Target, the [ribosomal protein bS18]-alanine N-acetyltransferase of Marivita: MTPDKMAALMDRAYVEMRPWSAKDIADTLTARHCQALCHAHGFLIVQMVAGEGEILALATDPDAQRQGVASSLVSELIRIATGHNVSRLLLEVASQNQPARAFYASKGFAQVGLRRGYYTLRDGTKDDAVLLSLAIAQGQGGPAPVSQGSDTKSG

Starting design, an 88-residue minibinder: MDERRRRRRLRYLREIRDFFRPTDFDLGEAKAQVAAVLEEVEDDPAVRDFLERVAERMRRRDLDDPQDFRRFRNGLLSDVQDEILAAR

Backbone model:
């Protein structure tokens, strides 16, 4: 997926947020610590620096709803982050973006901060930024098995 | 480049990275931190030039918007990490 296609998708998908320009996307992706995870109907941009991963953008085609595109992208990111010894994933979302907040909550993200008046939305109004975080287990090779409540020794 | 200059370069770069890693600071605090590290730079024209460009960028009005500032901060973290890896 090219930066021009990503910008167009973000413009369609971002109802309240200002979308990124193709230039901003391209500039971001030239950095070695930034990468895009791409799907036919969506993309995710992540920066992994100093043991933390920050989701910078997630956009899915509104015409491809209910296909689990966003869920697939976030699940792939968690797998990659585990393999890179990333201790947590972070992101910011507009406070009034309830669908995105519900989505990230369903993935186990929890609120760890709030920045008042942080976002300027498409219509020029202000909204707060909710900072969300997901802890990533260090050194794990994947999701925990279905052994509920058991303590596991090293090794 | 000698070992002392390399260690000083890594110190400057890590100080910037570690300050900009969290998200609970404002533009004024960011300006003050860059200025403080710039005062510490010794015998490293490349780092001095880099930080002077960062300071100039922070004076532009487009960084008064928090979303544009966040994008700037993310780019800075990426650039600083690249320099750290190159200097190790």
């Amino acid at each position: 997926m090219t930066p021009d296609k990503m910008a167009a998708l973000m413009d369609r998908a971002y109802v309240e947020m200002r979308p990124w320009s193709a230039k901003d996307i391209a500039d971001t992706l030239t950095a070695r610590h930034c990468q895009a995870l791409c799907h036919a109907h969506g993309f995710l941009i992540v920066q992994m620096v100093a043991g933390e991963g920050e989701i910078l953008a997630l956009a899915t085609d509104p015409d491809a709803q209910r296909q689990g595109v966003a869920s697939s992208l976030v699940s792939e990111l968690i797998r990659i982050a585990t393999g890179h010894n990333v201790s947590r994933l972070l992101l910011e979302v507009a406070s009034q973006n309830q669908p995105a907040r519900a989505f990230y909550a369903s993935k186990g993200f929890a609120q760890v901060g709030l920045r008042r008046g942080y976002y300027t939305l498409r219509d020029g109004t202000k909204d707060d930024a909710v900072l969300l975080s997901l802890a990533i287990a260090q050194g794990q090779g994947g999701p925990a098995p279905v052994s509920q409540g058991s303590d596991t020794k090293s090794g | 480049m000698d070992e002392r200059r390399r260690r000083r370069r890594l110190r400057y770069l890590r100080e910037i990275r570690d300050f900009f890693r969290p998200t609970d600071f404002d533009l004024g605090e960011a300006k003050a931190q860059v200025a403080a590290v710039l005062e510490e730079v010794e015998d490293d024209p490349a780092v001095r030039d880099f930080l002077e460009r960062v300071a100039e960028r922070m004076r532009r009005r487009d960084l008064d918007d928090p979303q544009d500032f966040r994008r700037f901060r993310n780019g800075l973290l990426s650039d600083v990490q690249d320099e750290i890896l190159a200097a190790r």

The site on the target combined acidic strand residues (Glu52, Glu54, Glu92) with nonpolar ones (Val49, Leu56, Leu90, Leu131), and also included Arg18, Arg32, Arg115 and Tyr118. The starting binder met it mainly through helix 4 and the loop after helix 1. All structures and changes in binding described here were computed, and none was checked by experiment. Mutations always refer to the binder.

## Trial 1

The mutation p.Pro66Asp replaced a helix 4 proline that rested against target Tyr118 and hydrogen-bonded to it through the backbone. Predicted binding was reduced. The variant could not be placed reliably on the target, but a charged carboxylate may be a poorer partner for an aromatic ring than proline.

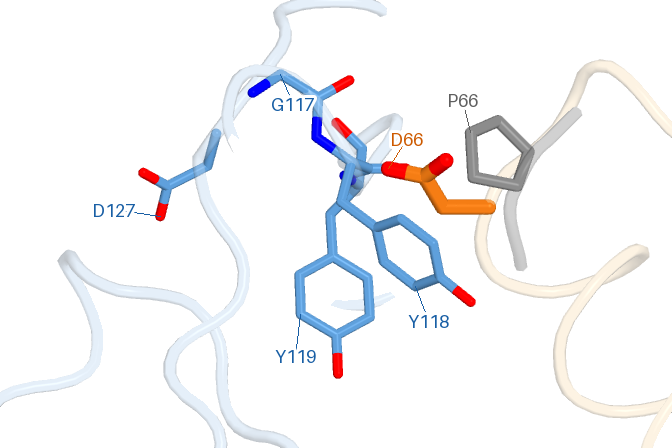
Close-up of p.Pro66Asp, with the old side chain in gray, the new one in orange and target residues, including Tyr118 and Tyr119, in blue. Throughout, dashed lines are the polar contacts of just the one model drawn; the text counts only contacts that most of the models share.

## Trial 2

In p.Pro66Val/p.Gln67Met, the same proline changed along with its neighbor, which grazed target Met17, Arg18, Tyr119 and Thr120. The pair reduced predicted binding and left the binder's placement uncertain. Nonpolar character alone may not substitute for the proline ring, although the methionine could also have been responsible.

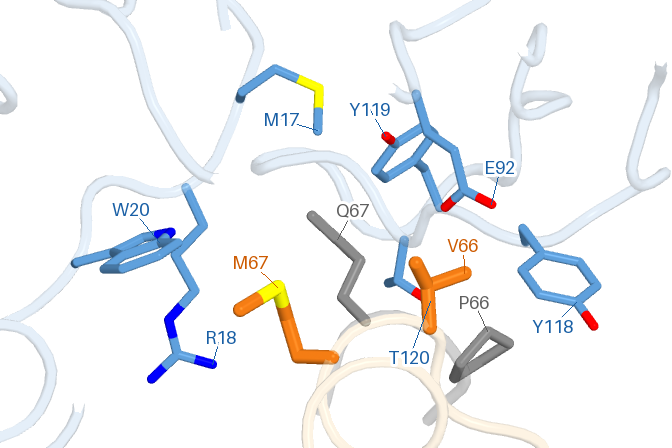
The p.Pro66Val/p.Gln67Met pair with target Met17, Arg18, Tyr118 and Tyr119.

## Trial 3

The helix 4 serine changed by p.Ser78Leu lay in marginal contact with target Ala31, Arg32, His33 and Gln47. Predicted binding was reduced. No dependable model of the complex emerged, so crowding by the larger leucine remained only a possibility.

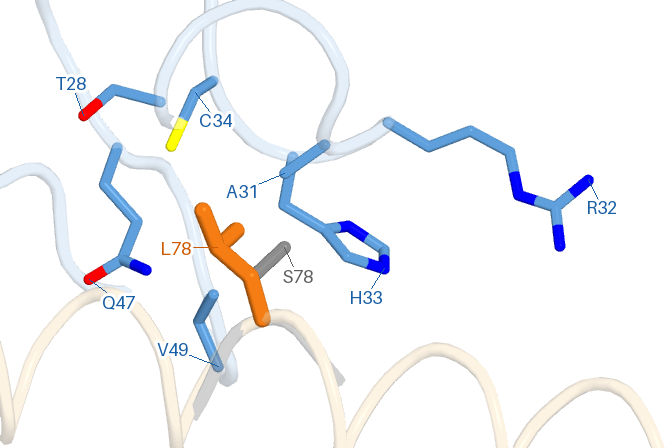
The p.Ser78Leu mutation with target Ala31, Arg32, His33 and Gln47.

## Trial 4

The pair p.Thr23Val/p.Gln67Asp altered a loop threonine, whose backbone hydrogen-bonded to target Arg115, and the glutamine near target Met17 and Arg18. Relative to the start, predicted binding was reduced. The binding arrangement was too uncertain to explain the loss or assign it to either mutation.

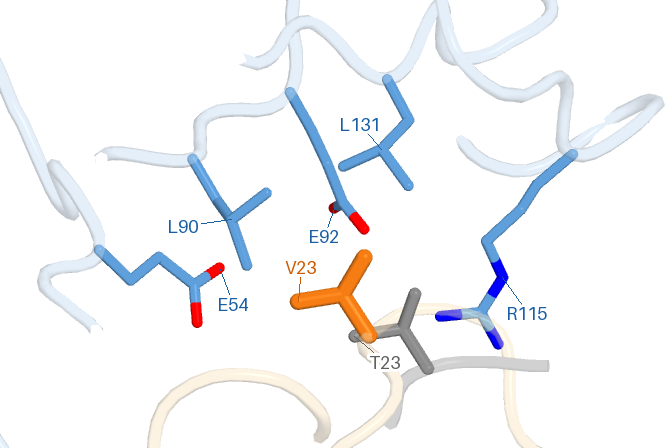
The p.Thr23Val mutation with target Glu54, Glu92 and Arg115.

## Trial 5

With p.Thr23Gly, the threonine beside target Arg115 lost its side chain. Predicted binding was greatly improved, and this became the best design so far. The backbone bond to Arg115 persisted, while binder Arg17 gained contact with target Val49 and binder Pro22 with target Glu54. Glycine's small size and backbone freedom probably let the loop settle in a way that branched threonine or valine did not.

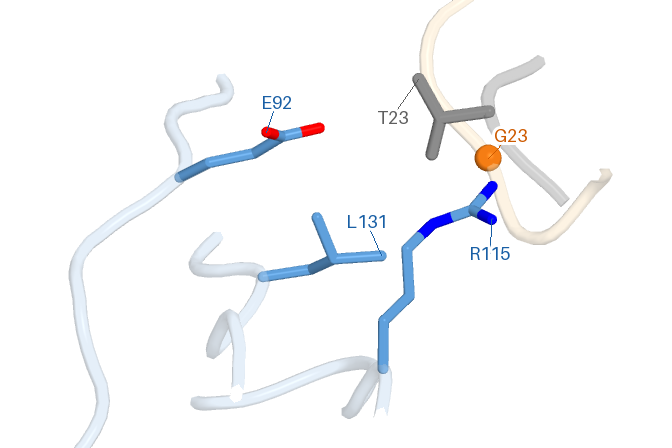
The p.Thr23Gly mutation with target Glu92, Arg115 and Leu131.

## Trial 6

On the Gly23 design, p.Arg17Phe/p.Arg71Lys changed a helix 1 arginine lying against target Val49 and Ala50 and a helix 4 arginine salt-bridged to target Asp24. Predicted binding was sharply reduced. Both replacements kept those partners, so their own contacts explained little. Among other shifts, binder Pro22 lost contact with target Glu54, and binder Arg70 lost a hydrogen bond to the backbone of target Ile55.

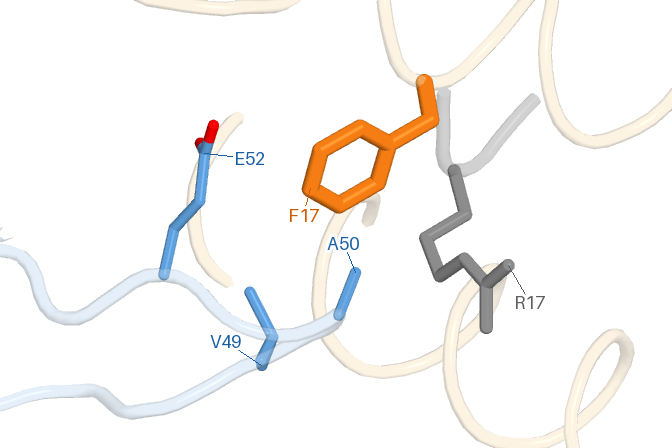
The p.Arg17Phe mutation with target Val49, Ala50 and Glu52.

## Trial 7

Both mutations in p.Leu77Ile/p.Asp82Leu fell in helix 4, where the leucine brushed target Gln47 and Val49, and the aspartate formed a salt bridge with target Arg32 and a hydrogen bond with His33. Predicted binding was greatly reduced, and no reliable placement was obtained. Leucine cannot make the aspartate's polar bonds, a plausible cause that was not separated from the effect of isoleucine.

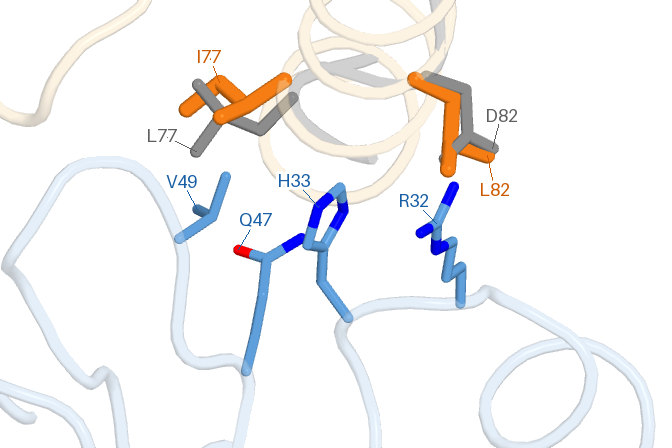
The p.Leu77Ile/p.Asp82Leu pair with target Arg32, His33, Gln47 and Val49.

## Trial 8

The mutation p.Ser78Gly trimmed the serine facing target Ala31, Arg32, His33 and Gln47. It reduced predicted binding. Glycine kept faint contact with His33 and Gln47, and binder Gln67 lost a hydrogen bond to target Arg18. Given that leucine also fared worse, serine may offer a small side chain without glycine's tendency to loosen a helix.

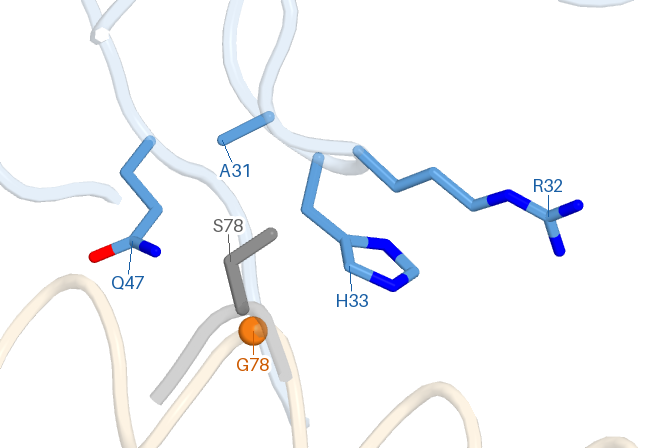
The p.Ser78Gly mutation with target Ala31, Arg32, His33 and Gln47.

## Trial 9

In p.Arg21His/p.Leu77Phe, a loop arginine salt-bridged to target Glu52 changed together with the leucine near target Gln47 and Val49. A large reduction in predicted binding followed. Histidine hydrogen-bonded to Glu52 and phenylalanine lay against target Val49 and Ala50, but binder Arg17 lost Val49 and binder Arg70 lost its salt bridge to target Glu54. Weaker charge pairing, crowding by the phenyl ring or both may have contributed.

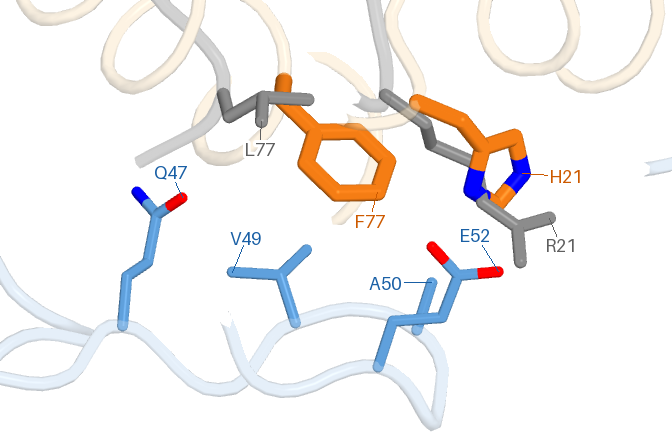
The p.Arg21His/p.Leu77Phe pair with target Gln47, Val49, Ala50 and Glu52.

## Trial 10

The pair p.Pro66Tyr/p.Gln67Trp replaced the proline on target Tyr118 and the glutamine, which in the Gly23 design contacted target Met17, Arg18 and Tyr119 and hydrogen-bonded to Arg18. Predicted binding was reduced. The binder shifted and neither new residue held a lasting contact, suggesting that this spot could not accommodate both large rings.

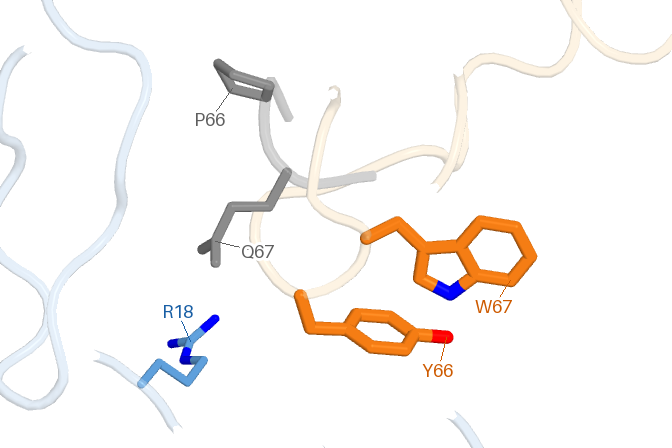
The p.Pro66Tyr/p.Gln67Trp pair with target Arg18.

## Trial 11

The loop phenylalanine changed by p.Phe25Leu made a backbone hydrogen bond to target Arg115. Predicted binding was essentially unchanged, and the mutation was not carried forward. Leucine kept the same bond, so the aromatic ring apparently added little.

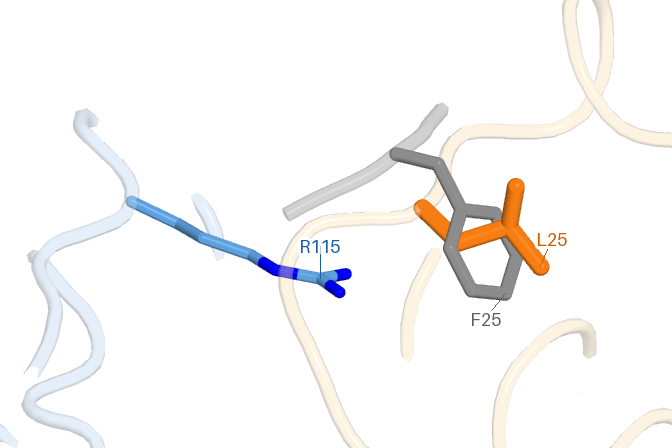
The p.Phe25Leu mutation with target Arg115.

## Trial 12

The mutation p.Arg17Gly removed the helix 1 side chain that covered target Val49 and Ala50. Predicted binding was greatly reduced. Glycine made no persistent contact, although binder Phe25 gained packing against target Arg115 and binder Arg73 a salt bridge to target Glu92. Lost coverage and a less stable helix were both plausible causes.

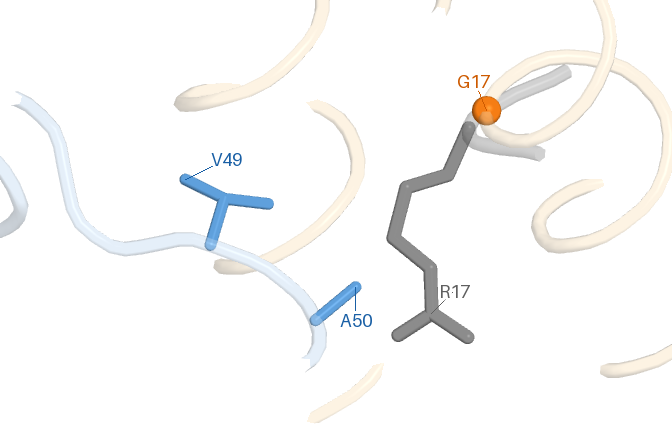
The p.Arg17Gly mutation with target Val49 and Ala50.

## Trial 13

With p.Gln67Glu, the amide contacting target Met17, Arg18 and Tyr119 became a carboxylate. This reduced predicted binding. Instead of pairing with Arg18, glutamate only skimmed target Met17, Trp20 and Tyr119, and binder Arg70 lost its bond to the backbone of target Ile55. The neutral amide, which can donate as well as accept hydrogen bonds, seemed to suit this loop better.

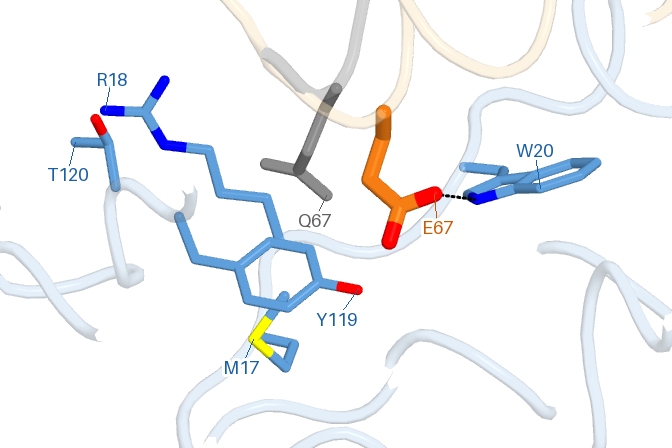
The p.Gln67Glu mutation with target Met17, Arg18, Trp20 and Tyr119.

## Trial 14

The pair p.Asp65His/p.Gln67His changed partners of target Arg18, a salt-bridged loop aspartate and the hydrogen-bonded glutamine. Predicted binding was reduced. Binder His65 hydrogen-bonded to Arg18, His67 lay against target Trp20, and binder Gly23 lost its backbone bond to target Arg115. The missing salt bridge may have mattered, but neither mutation was tested alone.

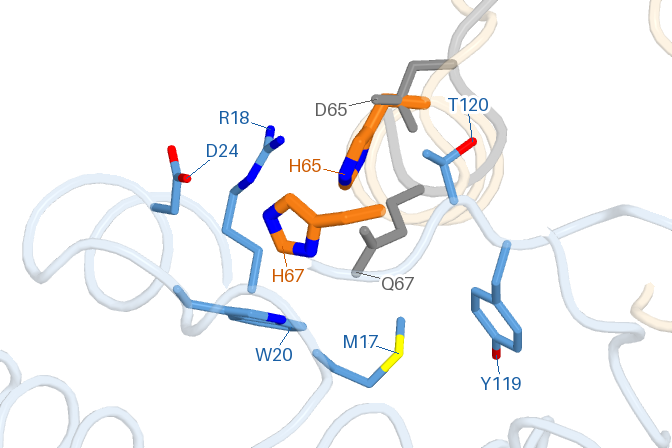
The p.Asp65His/p.Gln67His pair with target Met17, Arg18 and Trp20.

## Trial 15

In p.Asp24Arg/p.Phe25Gln, the loop residues changed were an aspartate that grazed target Arg115 and the phenylalanine whose backbone bonded to it. Predicted binding was improved, and both mutations joined Gly23 in the best design so far. Arginine held no stable contact, and glutamine only brushed target Arg115 and Tyr118. Binder Arg73 gained a salt bridge to target Glu92, while binder Gly23 and Gln67 lost hydrogen bonds to target Arg115 and Arg18, respectively. These contacts did not clearly explain the gain.

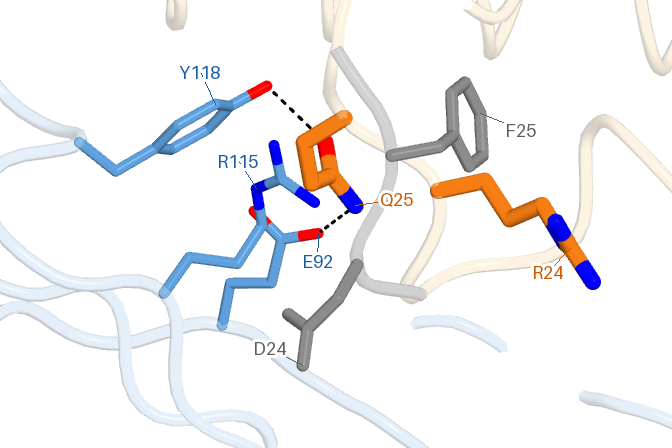
The p.Asp24Arg/p.Phe25Gln pair with target Glu92, Arg115 and Tyr118.

## Trial 16

On that design, p.Gly23Gln/p.Gln67Arg replaced the glycine lying near target Glu92, Arg115 and Leu131 and the glutamine that contacted target Met17 and bonded to the backbone of Arg18. Predicted binding was sharply reduced. The binder shifted, with its Gln23 reaching target Arg88, Leu90 and Leu131. Its Arg67 kept the backbone bond but brought positive charge beside target Arg18, which lost salt bridges to binder Asp65 and Asp68; the bridge from binder Arg70 to target Glu54 also broke. Repulsion and lost loop freedom could each have contributed.

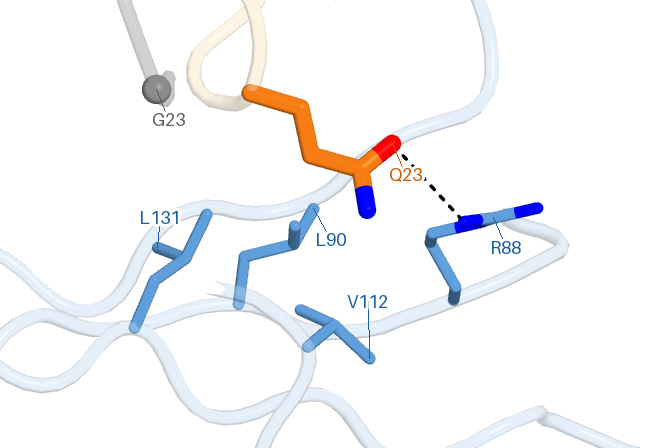
The p.Gly23Gln mutation with target Arg88, Leu90 and Leu131.

## Trial 17

The mutation p.Gln25Leu replaced the glutamine in light contact with target Arg115 and Tyr118. It left predicted binding about unchanged, so glutamine was retained. Leucine touched the same residues just as lightly, and although some contacts shifted elsewhere, position 25 again appeared tolerant.

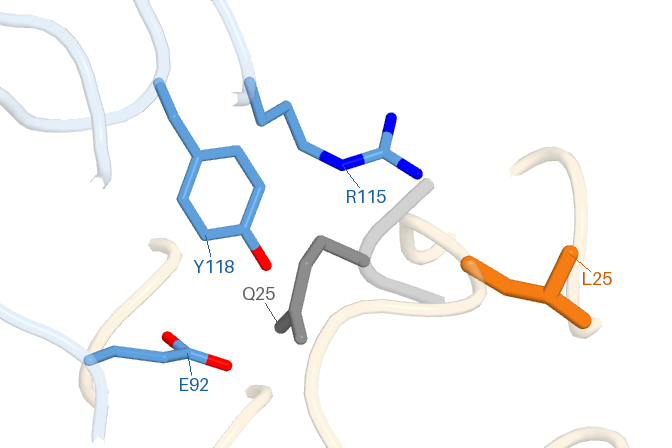
The p.Gln25Leu mutation with target Glu92, Arg115 and Tyr118.

## Trial 18

The loop arginine changed by p.Arg24Leu had no lasting contact with the target. Predicted binding was improved, and the mutation was kept. Leucine nestled against target Glu92, Leu114, Arg115, Ala129 and Leu131 and made a backbone hydrogen bond to Arg115. Binder Pro22 gained contact with target Leu90, while binder Asp26 packed against target Arg115 and binder Glu29 formed a salt bridge with it. Leucine probably anchored the loop in a partly nonpolar patch poorly suited to aspartate or arginine.

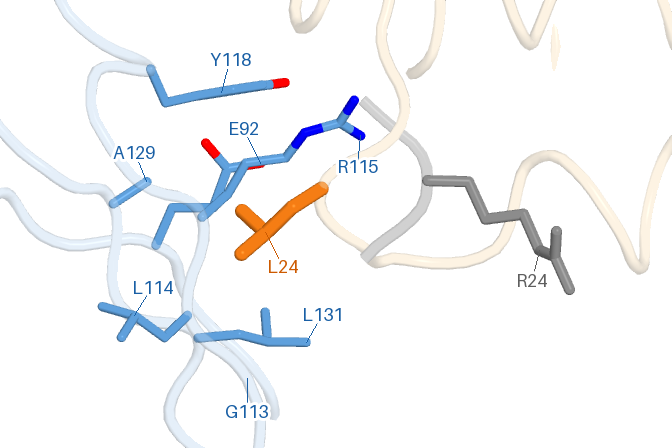
The p.Arg24Leu mutation with target Glu92, Leu114, Arg115, Ala129 and Leu131.

## Overall design and target preferences

The best design overall carried p.Thr23Gly/p.Asp24Leu/p.Phe25Gln relative to the start. Its predicted binding was greatly improved, and its interface was modelled with confidence.

Final sequence: MDERRRRRRLRYLREIRDFFRPGLQDLGEAKAQVAAVLEEVEDDPAVRDFLERVAERMRRRDLDDPQDFRRFRNGLLSDVQDEILAAR

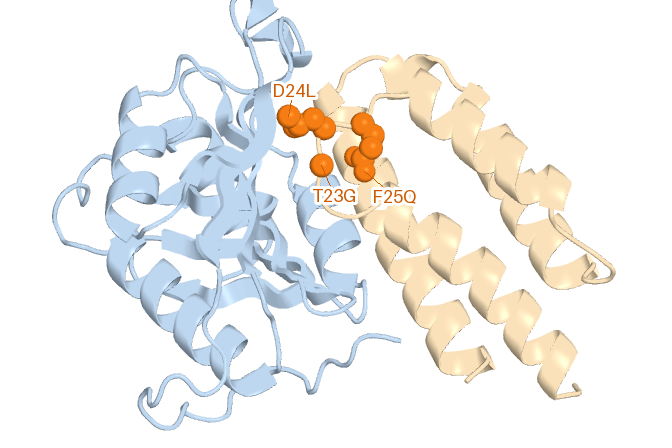
The whole final complex, with the target in pale blue, the binder in pale orange and side chains that differ from the start as orange spheres.

In the binder's loop, the predictions favored glycine at position 23 and leucine at 24, each supported by a single mutation, while position 25 tolerated phenylalanine, leucine or glutamine. They also favored keeping arginine at 17 over target Ala50, proline at 66 against target Tyr118, neutral glutamine at 67 and small serine at 78, although the proline was the only one of these facing an aromatic ring at close range in target Tyr118. Binder Asn74, Leu77 and Gln81 added packing around target Leu56 and Val49.

Complementary charges carried much of the remaining modelled interface, though none of these was mutated alone. Binder Arg21, Arg70, Arg71 and Arg73 met target Glu52, Glu54, Glu92 and Asp24. Binder acids in turn met the target's arginines: Asp26 and Glu29 at Arg115, Asp65 and Asp68 at Arg18, and Asp82 at Arg32.

The predictions disfavored glycine at helical positions 17 and 78, leucine at 78, and acids at 66 or 67. On the weaker evidence of paired mutations, they also argued against large rings at 66 and 67, added positive charge beside target Arg18, and giving up the salt bridges at binder positions 21, 65 and 82.